# Mutations in a helical minibinder against a Kaistella DUF4468 protein

A tyrosine in a largely hydrophobic loop marks the binding site on the target, a DUF4468 domain-containing protein from Kaistella. The binder is a three-helix design of 92 residues. All structures and outcomes here are computed, and none has been tested experimentally.

Target sequence: MTKFVVVFFTLVSIVCTAQKKHQFKDHQFPAKYVLKSSSDTVRSHIQNLGAFKASTYSPATIIKKLHMIDDSGKKFNLNEDDVLYVEFVDTKNIKHVFTAAPEKMGLGLVEPLHNGRINYFVDYFFINLYGNFSFTEYLVEEGKETIKTGLFNSSGKKLRERFAAYPDLLTLVDTMKTREDLVNILKLYDQK

Starting binder: MSIEELKEAIFKALAEFMKPVFDLGEKLSPEEREELFNAVKKEFRKIKKILDILKKRAEEEGNEELASMFDDVMDRISYYMHIMDYFIELGR

Predicted complex (target, then binder):
């Protein structure tokens, strides 16, 4: 009995010490995700893709296919259309969050910037075979025409029409320069 | 030549190989592009199998830096395959 117990604990100790914890590289970000088919949150890592420097976050990471790594270092892919939610933290400690867009839009995963009366989010996509990407920003309000824009060039008229009843918002639209400025306007709109 | 320098040389060679593949792919019809990309992907799968064998040998010998380099090369190949798959699926 005593000899067996010592041998057993020795073998368990050897197995525990011999089982190396997988070390993740700088371009492999800690992540968690939820599939559309499940309510479970799964912890994992995600491979940053397409960046000039592998550790600098790139939106290519969530376009179409997510290159995942489990805790043992085993690689597997998720199709973005199967994912309800994913988040990960890059090497600058910036958290990136992506959620499934409304199914009728056919966009897959999008980056939500604001949820309120108007939902504001970004869709990323490849524009050429060399892996360059671009984005479209969406402003979606129930019962109203969706506004699509690149940063501030083509949306000014539609935003002014949308906010015509609110002179304070119109003034802010005229001077906004950044996504943060737009998010702040949308927060004020939520209060109207 | 250091392992990091070897990796950078391999990445450069991959980029130089892929540039004419993508240049040609832009001129081809969607059907012709799919045939080209499937042929390139077939060769890339063979290369990844060889790289996986080399990675495992390096791990068995305790050479973690070399194993990591082979893993990085396989990941870069997978990214090129991802781009090719994206455009095949869109029919563009």
């Amino acid at each position: 009995m005593t000899k067996f117990v010592v041998v057993f604990f020795t073998l368990v100790s050897i197995v525990c010490t011999a089982q190396k914890k997988h070390q993740f590289k700088d371009h492999q970000f800690p992540a968690k995700y939820v599939l559309k088919s499940s309510s479970d949150t799964v912890r994992s890592h995600i491979q940053n893709l397409g960046a000039f420097k592998a550790s600098t976050y790139s939106p290519a990471t969530i376009i179409k296919k997510l290159h995942m790594i489990d805790d043992s270092g085993k690689k597997f892919n998720l199709n973005e259309d199967d994912v309800l939610y994913v988040e990960f933290v890059d090497t600058k400690n910036i958290k990136h969050v992506f959620t499934a867009a409304p199914e009728k839009m056919g966009l897959g995963l999008v980056e939500p910037l604001h949820n309120g009366r108007i939902n504001y989010f970004v869709d990323y996509f490849f524009i050429n075979l060399y892996g360059n990407f671009s984005f479209t920003e969406y402003l979606v309000e129930e019962g109203k025409e969706t506004i699509k824009t690149g940063l501030f060039n083509s949306s000014g008229k539609k935003l002014r029409e949308r906010f015509a009843a609110y002179p304070d918002l119109l003034t802010l639209v005229d001077t906004m320069k950044t996504r943060e400025d737009l998010v702040n306007i949308l927060k004020l709109y939520d209060q109207k | 030549m250091s392992i990091e320098e070897l990796k950078e040389a391999i990445f450069k060679a991959l980029a130089e190989f892929m540039k004419p593949v993508f240049d040609l792919g832009e001129k081809l019809s969607p059907e012709e592009r799919e045939e080209l990309f499937n042929a390139v992907k077939k060769e890339f799968r063979k290369i990844k199998k060889i790289l996986d064998i080399l990675k495992k040998r390096a791990e068995e010998e305790g050479n973690e830096e070399l194993a990591s380099m082979f893993d990085d090369v396989m990941d870069r190949i997978s990214y090129y395959m991802h781009i090719m798959d994206y455009f095949i699926e869109l029919g563009r």

Binder helix 1 meets the target's Leu129 and Tyr130, while helix 3 runs past Phe126, His67 and several lysines. Mutations are always in the binder, and each variant is built on and compared with the best design so far.

## S78A

Binder Ser78, in helix 3, only grazes target His67. Computed against the starting design, S78A is flat for binding and is not kept. Alanine makes the same marginal contact, suggesting that the hydroxyl contributes little.

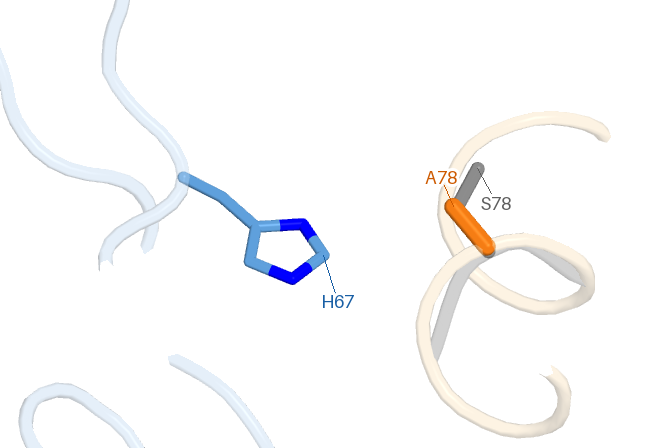
S78A beside target His67, with the old side chain gray, the new one orange and target residues blue. Each close-up shows one of several predicted models, with close polar atoms joined by dashes; the discussion ignores those that don't recur across predictions.

## D23I/D75Y

Binder Asp23, in helix 1, hydrogen-bonds to target Tyr130, and Asp75, in helix 3, forms a salt bridge with target Lys75. Modelled binding is much weaker for D23I/D75Y, which is discarded. No reliable complex emerges. Losing either carboxylate could be responsible, as could the bulk of tyrosine.

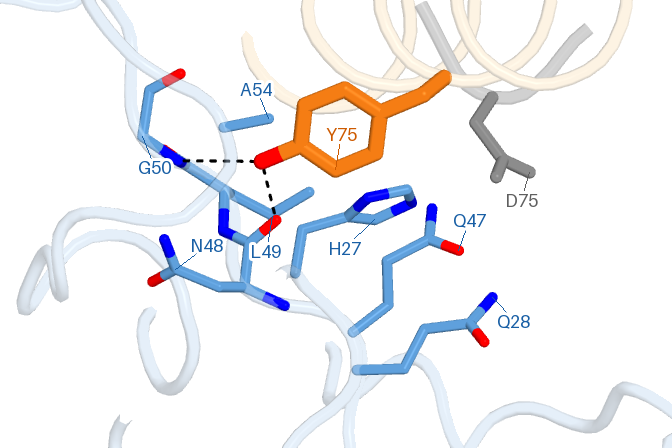
D75Y near target Gln28, Gln47 and Leu49.

## S68Y/I83F

In helix 3, binder Ser68 hydrogen-bonds to target Lys25, and Ile83 packs against target Phe126 and Leu129. S68Y/I83F probably impairs binding severely and is dropped. Tyr68 rests on Lys25 without hydrogen bonding, and Phe83 meets Phe126 and Gly131. The binder shifts, separating its Glu26 from target Tyr130 and breaking its His82 hydrogen bond to target His67. Either new ring may be too large for the original fit.

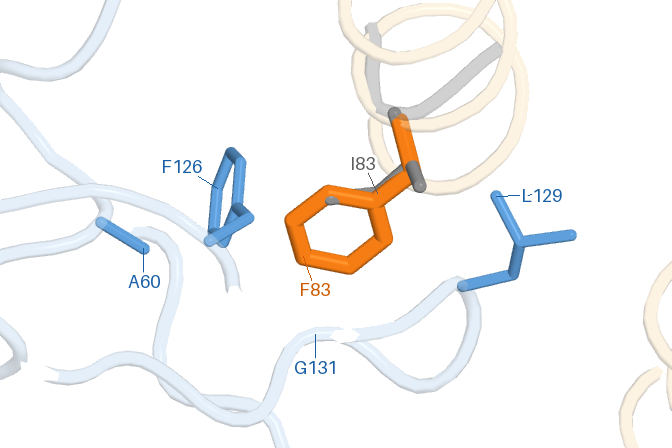
I83F near target Phe126, Leu129 and Gly131, with the old binder laid onto the new pose.

## D23L/H82L

Binder Asp23 hydrogen-bonds to target Tyr130. Binder His82, in helix 3, lies against target Lys65 and His67 and hydrogen-bonds to His67 and the Ile63 backbone. In the computed comparison, D23L/H82L is strongly negative for binding and is set aside.

Leu23 packs against Tyr130 and Leu82 against target Lys64 and Lys65, but neither side chain can hydrogen-bond. The binder's Glu26 also leaves Tyr130, and its Asp85 loses a salt bridge to Lys65. Nonpolar contact seems a poor substitute at one or both positions.

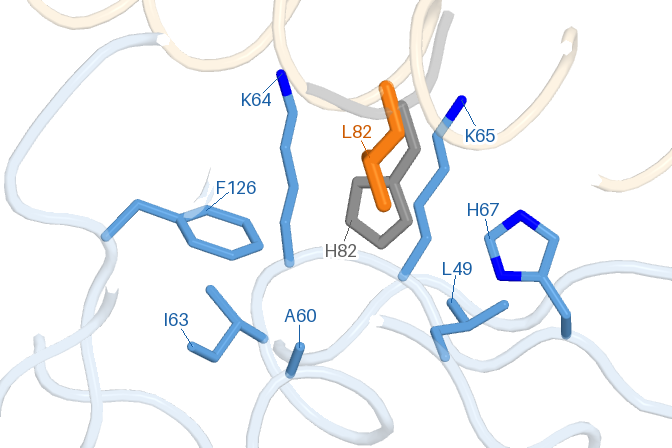
H82L among target Ile63, Lys64, Lys65 and His67.

## E4K/D85E

Binder Glu4, in helix 1, has no lasting target contact, while Asp85, in helix 3, pairs with target Lys65. Evaluation of E4K/D85E predicts that it neither helps nor hurts binding, and it is not adopted. Lys4 makes no stable contact, and Glu85 retains the salt bridge. The flexible lysine can presumably reach an acid of either length.

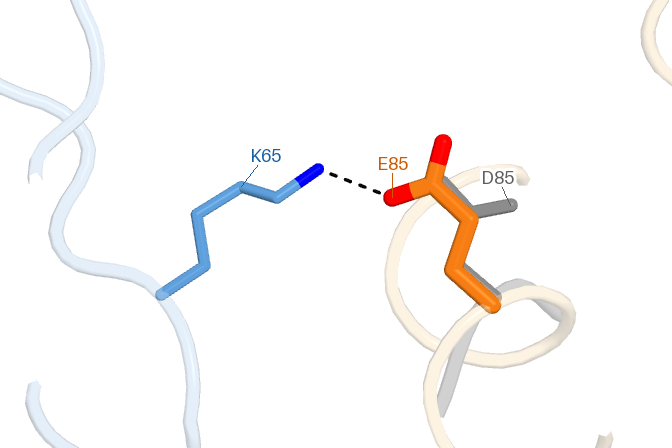
D85E beside target Lys65.

## E64S/D72S

In helix 3, binder Glu64 has no persistent partner, and Asp72 forms a salt bridge with target Lys25. E64S/D72S is expected to weaken binding greatly and is discarded. It yields no dependable binding position. The missing salt bridge is a plausible cause, although E64S also removes charge, and serine favors helices poorly.

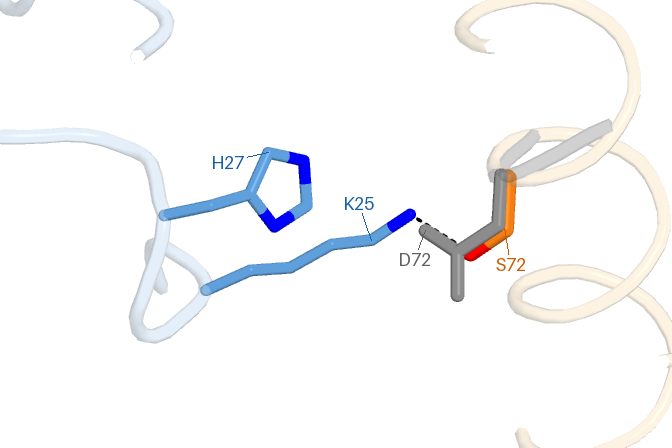
D72S near target Lys25 and His27.

## H82M

Binder His82 hydrogen-bonds to target Ile63 and His67 and packs against Lys65 and His67. Computed against the best design so far, H82M is sharply negative for binding and is dropped. Methionine touches target His67 and Phe126 but loses the hydrogen bonds. This single mutation suggests that the pocket needs the shape and polar atoms of the histidine ring.

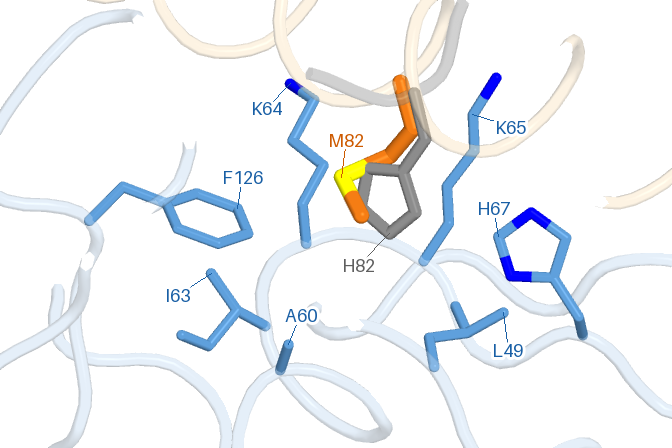
H82M among target Ile63, Lys65, His67 and Phe126.

## I83L

Binder Ile83 sits against target Phe126 and Leu129. When modelled, I83L helps binding, and it becomes the best design so far. Leucine contacts target Phe126 and Gly131, while binder Glu26 loses touch with target Tyr130.

The same changes appear with S68Y/I83F, so contacts alone do not explain the gain. Leucine may fit the loop better while adding no bulk, and it generally suits a helix better than β-branched isoleucine.

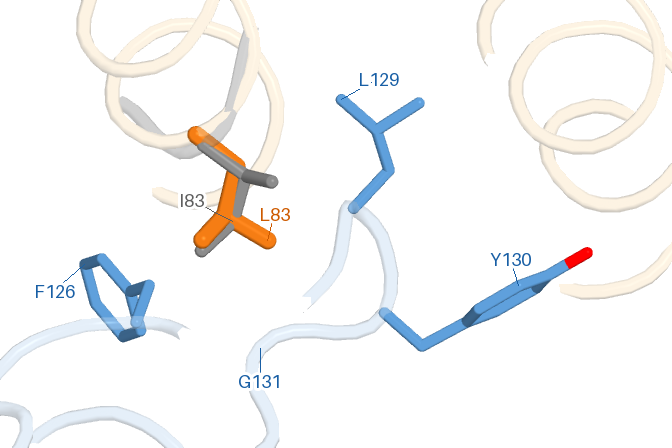
I83L against target Phe126, Leu129, Tyr130 and Gly131.

## F44N

Binder Phe44, in helix 2, makes no sustained target contact. F44N probably makes no difference to binding and is not kept from this variant. Asparagine likewise finds no partner, consistent with a position outside the interface.

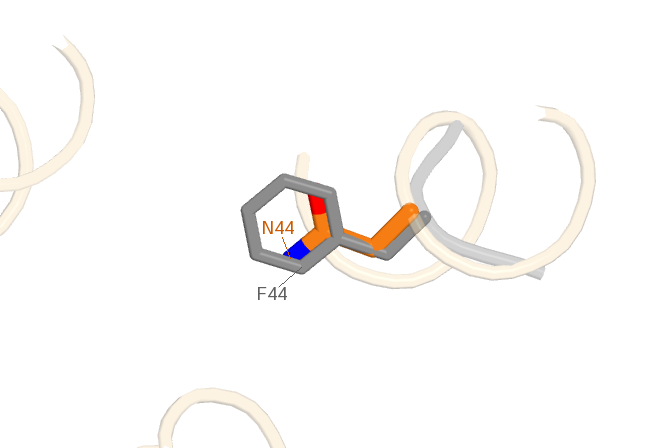
F44N, with no target residue close enough to show.

## F22M/D75W

Binder Phe22, in helix 1, packs against target Leu129 and Tyr130. Binder Asp75 now touches target Gln47 as well as pairing with Lys75. The computed effect of F22M/D75W on binding is heavily negative, and it is discarded. The variant has no convincing docked arrangement. It gives up both an aromatic contact and a salt bridge, and their effects cannot be separated.

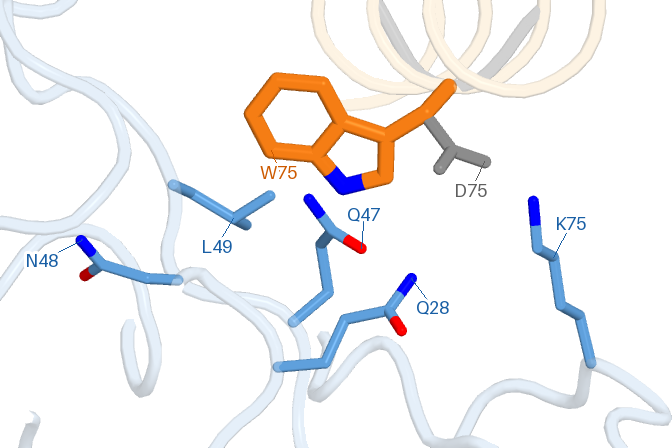
D75W near target Gln47, Leu49 and Lys75, with the variant laid onto the earlier design's pose.

## Y79D/L83N

In helix 3, binder Tyr79 covers target Leu49 and Gly50, and Leu83 meets target Phe126 and Gly131. Predicted binding falls steeply with Y79D/L83N, which is not retained. No reliable placement is found. Small polar side chains would likely leave these nonpolar surfaces poorly covered and be costly to bury.

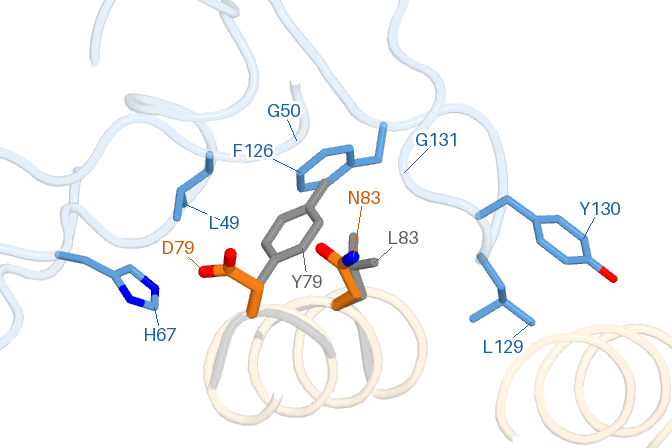
Y79D/L83N near target Leu49, Gly50, Phe126 and Gly131, with the variant laid onto the earlier design's pose.

## R33M/F44N

Neither Arg33 nor Phe44, both in binder helix 2, contacts the target consistently. R33M/F44N is predicted to improve binding, and both mutations are carried forward. The binder shifts, yet neither new residue gains a stable partner, so their contacts offer no explanation. Because F44N alone is neutral, the gain appears to require R33M, either alone or together with F44N.

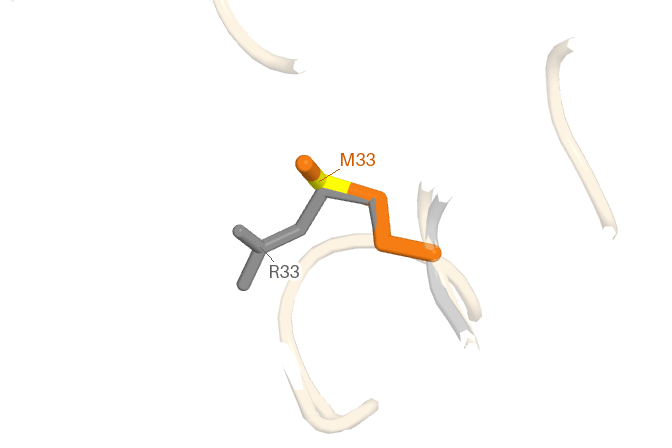
R33M, with the old binder laid onto the new pose and no target residue close enough to show.

## I53A/E60R

Binder Ile53 and Glu60, also in helix 2, lack regular target partners. Computed against the best design so far, I53A/E60R is flat for binding and is not adopted. Neither replacement engages the target. A contact between binder Arg76 and target Phe52 disappears, apparently at little cost.

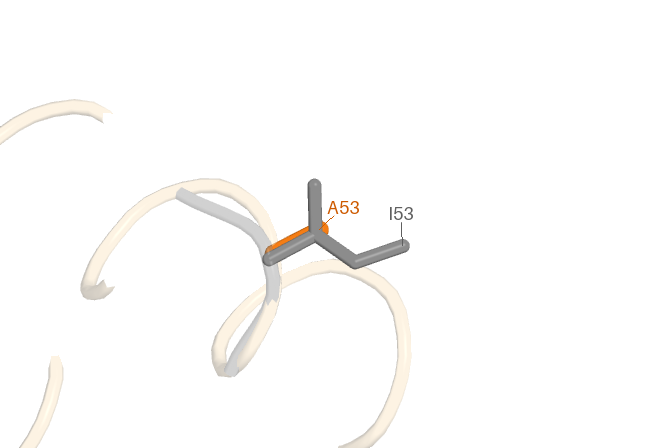
I53A, with no target residue close enough to show.

## I47T/E60R

Binder Ile47, in helix 2, has no enduring target contact, and neither does Glu60. Modelling of I47T/E60R indicates that it neither helps nor hurts binding, and it is set aside. Neither new side chain forms a steady contact, which probably explains the tolerance of added polarity and reversed charge.

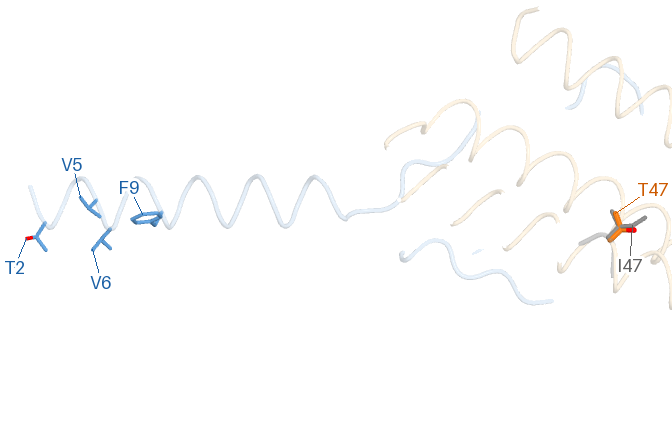
I47T near target Thr2, Val5, Val6 and Phe9.

## K19N/I47T

Binder Lys19, in helix 1, just brushes target Tyr130, while Ile47 has no settled partner. K19N/I47T probably leaves binding unchanged and is not kept. Asn19 packs against Tyr130, and Thr47 remains unengaged. Closer contact at this edge of the site evidently brings no clear gain.

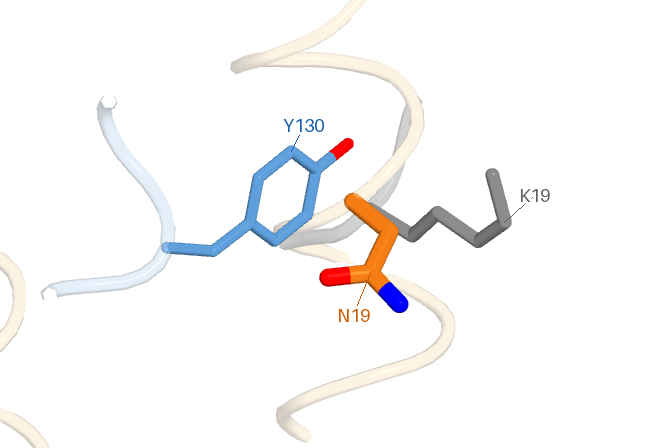
K19N beside target Tyr130.

## E60R/H82T

Binder Glu60 has no stable target contact, whereas His82 hydrogen-bonds to target His67 and the Ile63 backbone and leans on Lys65 and His67. The computed outcome for E60R/H82T is strongly negative for binding, and it is discarded.

Arg60 finds no partner. Thr82 touches target Lys64 and Lys65 and keeps a hydrogen bond to His67, but loses the one to Ile63. Binder Glu89 also comes close to target Asp81, a like charge. E60R occurs in two neutral variants, making H82T the likelier cause, and every replacement tried at this position loses the Ile63 bond.

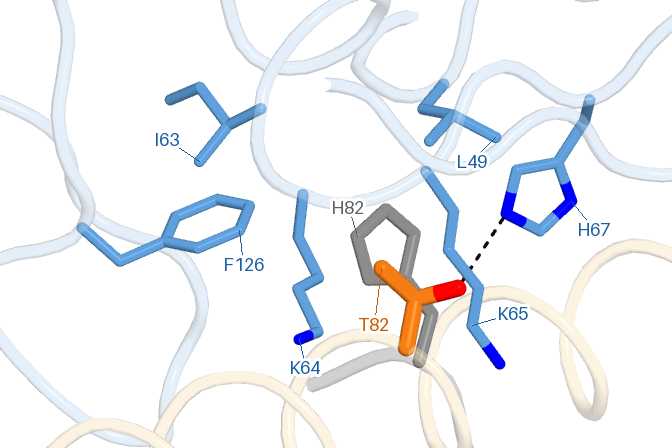
H82T among target Ile63, Lys64, Lys65 and His67.

## Final design

The best design overall carries R33M/F44N/I83L. Its predicted binding is far better than that of the starting design, and its interface is modelled with confidence.

Final binder: MSIEELKEAIFKALAEFMKPVFDLGEKLSPEEMEELFNAVKKENRKIKKILDILKKRAEEEGNEELASMFDDVMDRISYYMHLMDYFIELGR

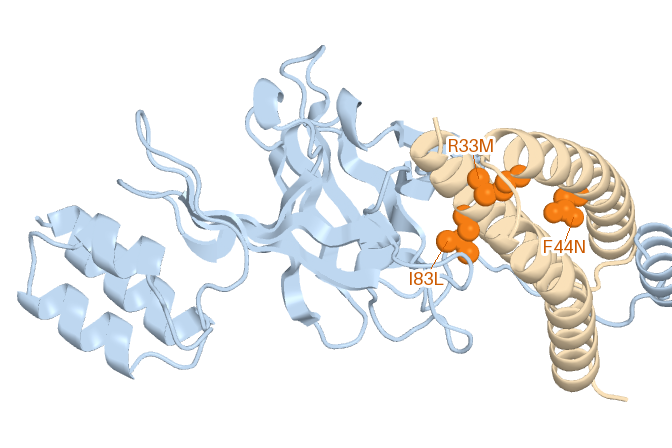
The final complex, with the target pale blue, the binder pale orange and the side chains that differ from the start as orange spheres.

## What the predictions favor

Helix 3 carries most of the interface. The predictions favor histidine at binder position 82, reaching target His67 and the Ile63 backbone, and leucine at 83, against target Phe126 and Gly131. Binder aromatics surround this center: Tyr79 covers target Leu49 and Gly50, while Phe22, Phe37, Tyr86 and Phe87 line the target's Phe126–Tyr130 stretch.

The target's lysines call for acidic partners. Binder Asp71, Asp72 and Asp75 serve target Lys25 and Lys75, binder Glu89 serves target Lys64, and either acid at position 85 serves target Lys65. Binder Ser68 and Asp23 add hydrogen bonds to target Lys25 and Tyr130, respectively. Apart from positions 82 and 83, this picture rests on paired mutations or modelled contacts alone. The binder's contacts with the target's hydrophobic N-terminal segment are largely untested.

The predictions argue against replacing binder His82, trading hydrogen bonds or salt bridges for hydrophobic bulk, and placing small polar residues at 79 and 83 together. Positions without steady target contact are mostly tolerant, although R33M/F44N suggests that they can still influence how the binder sits.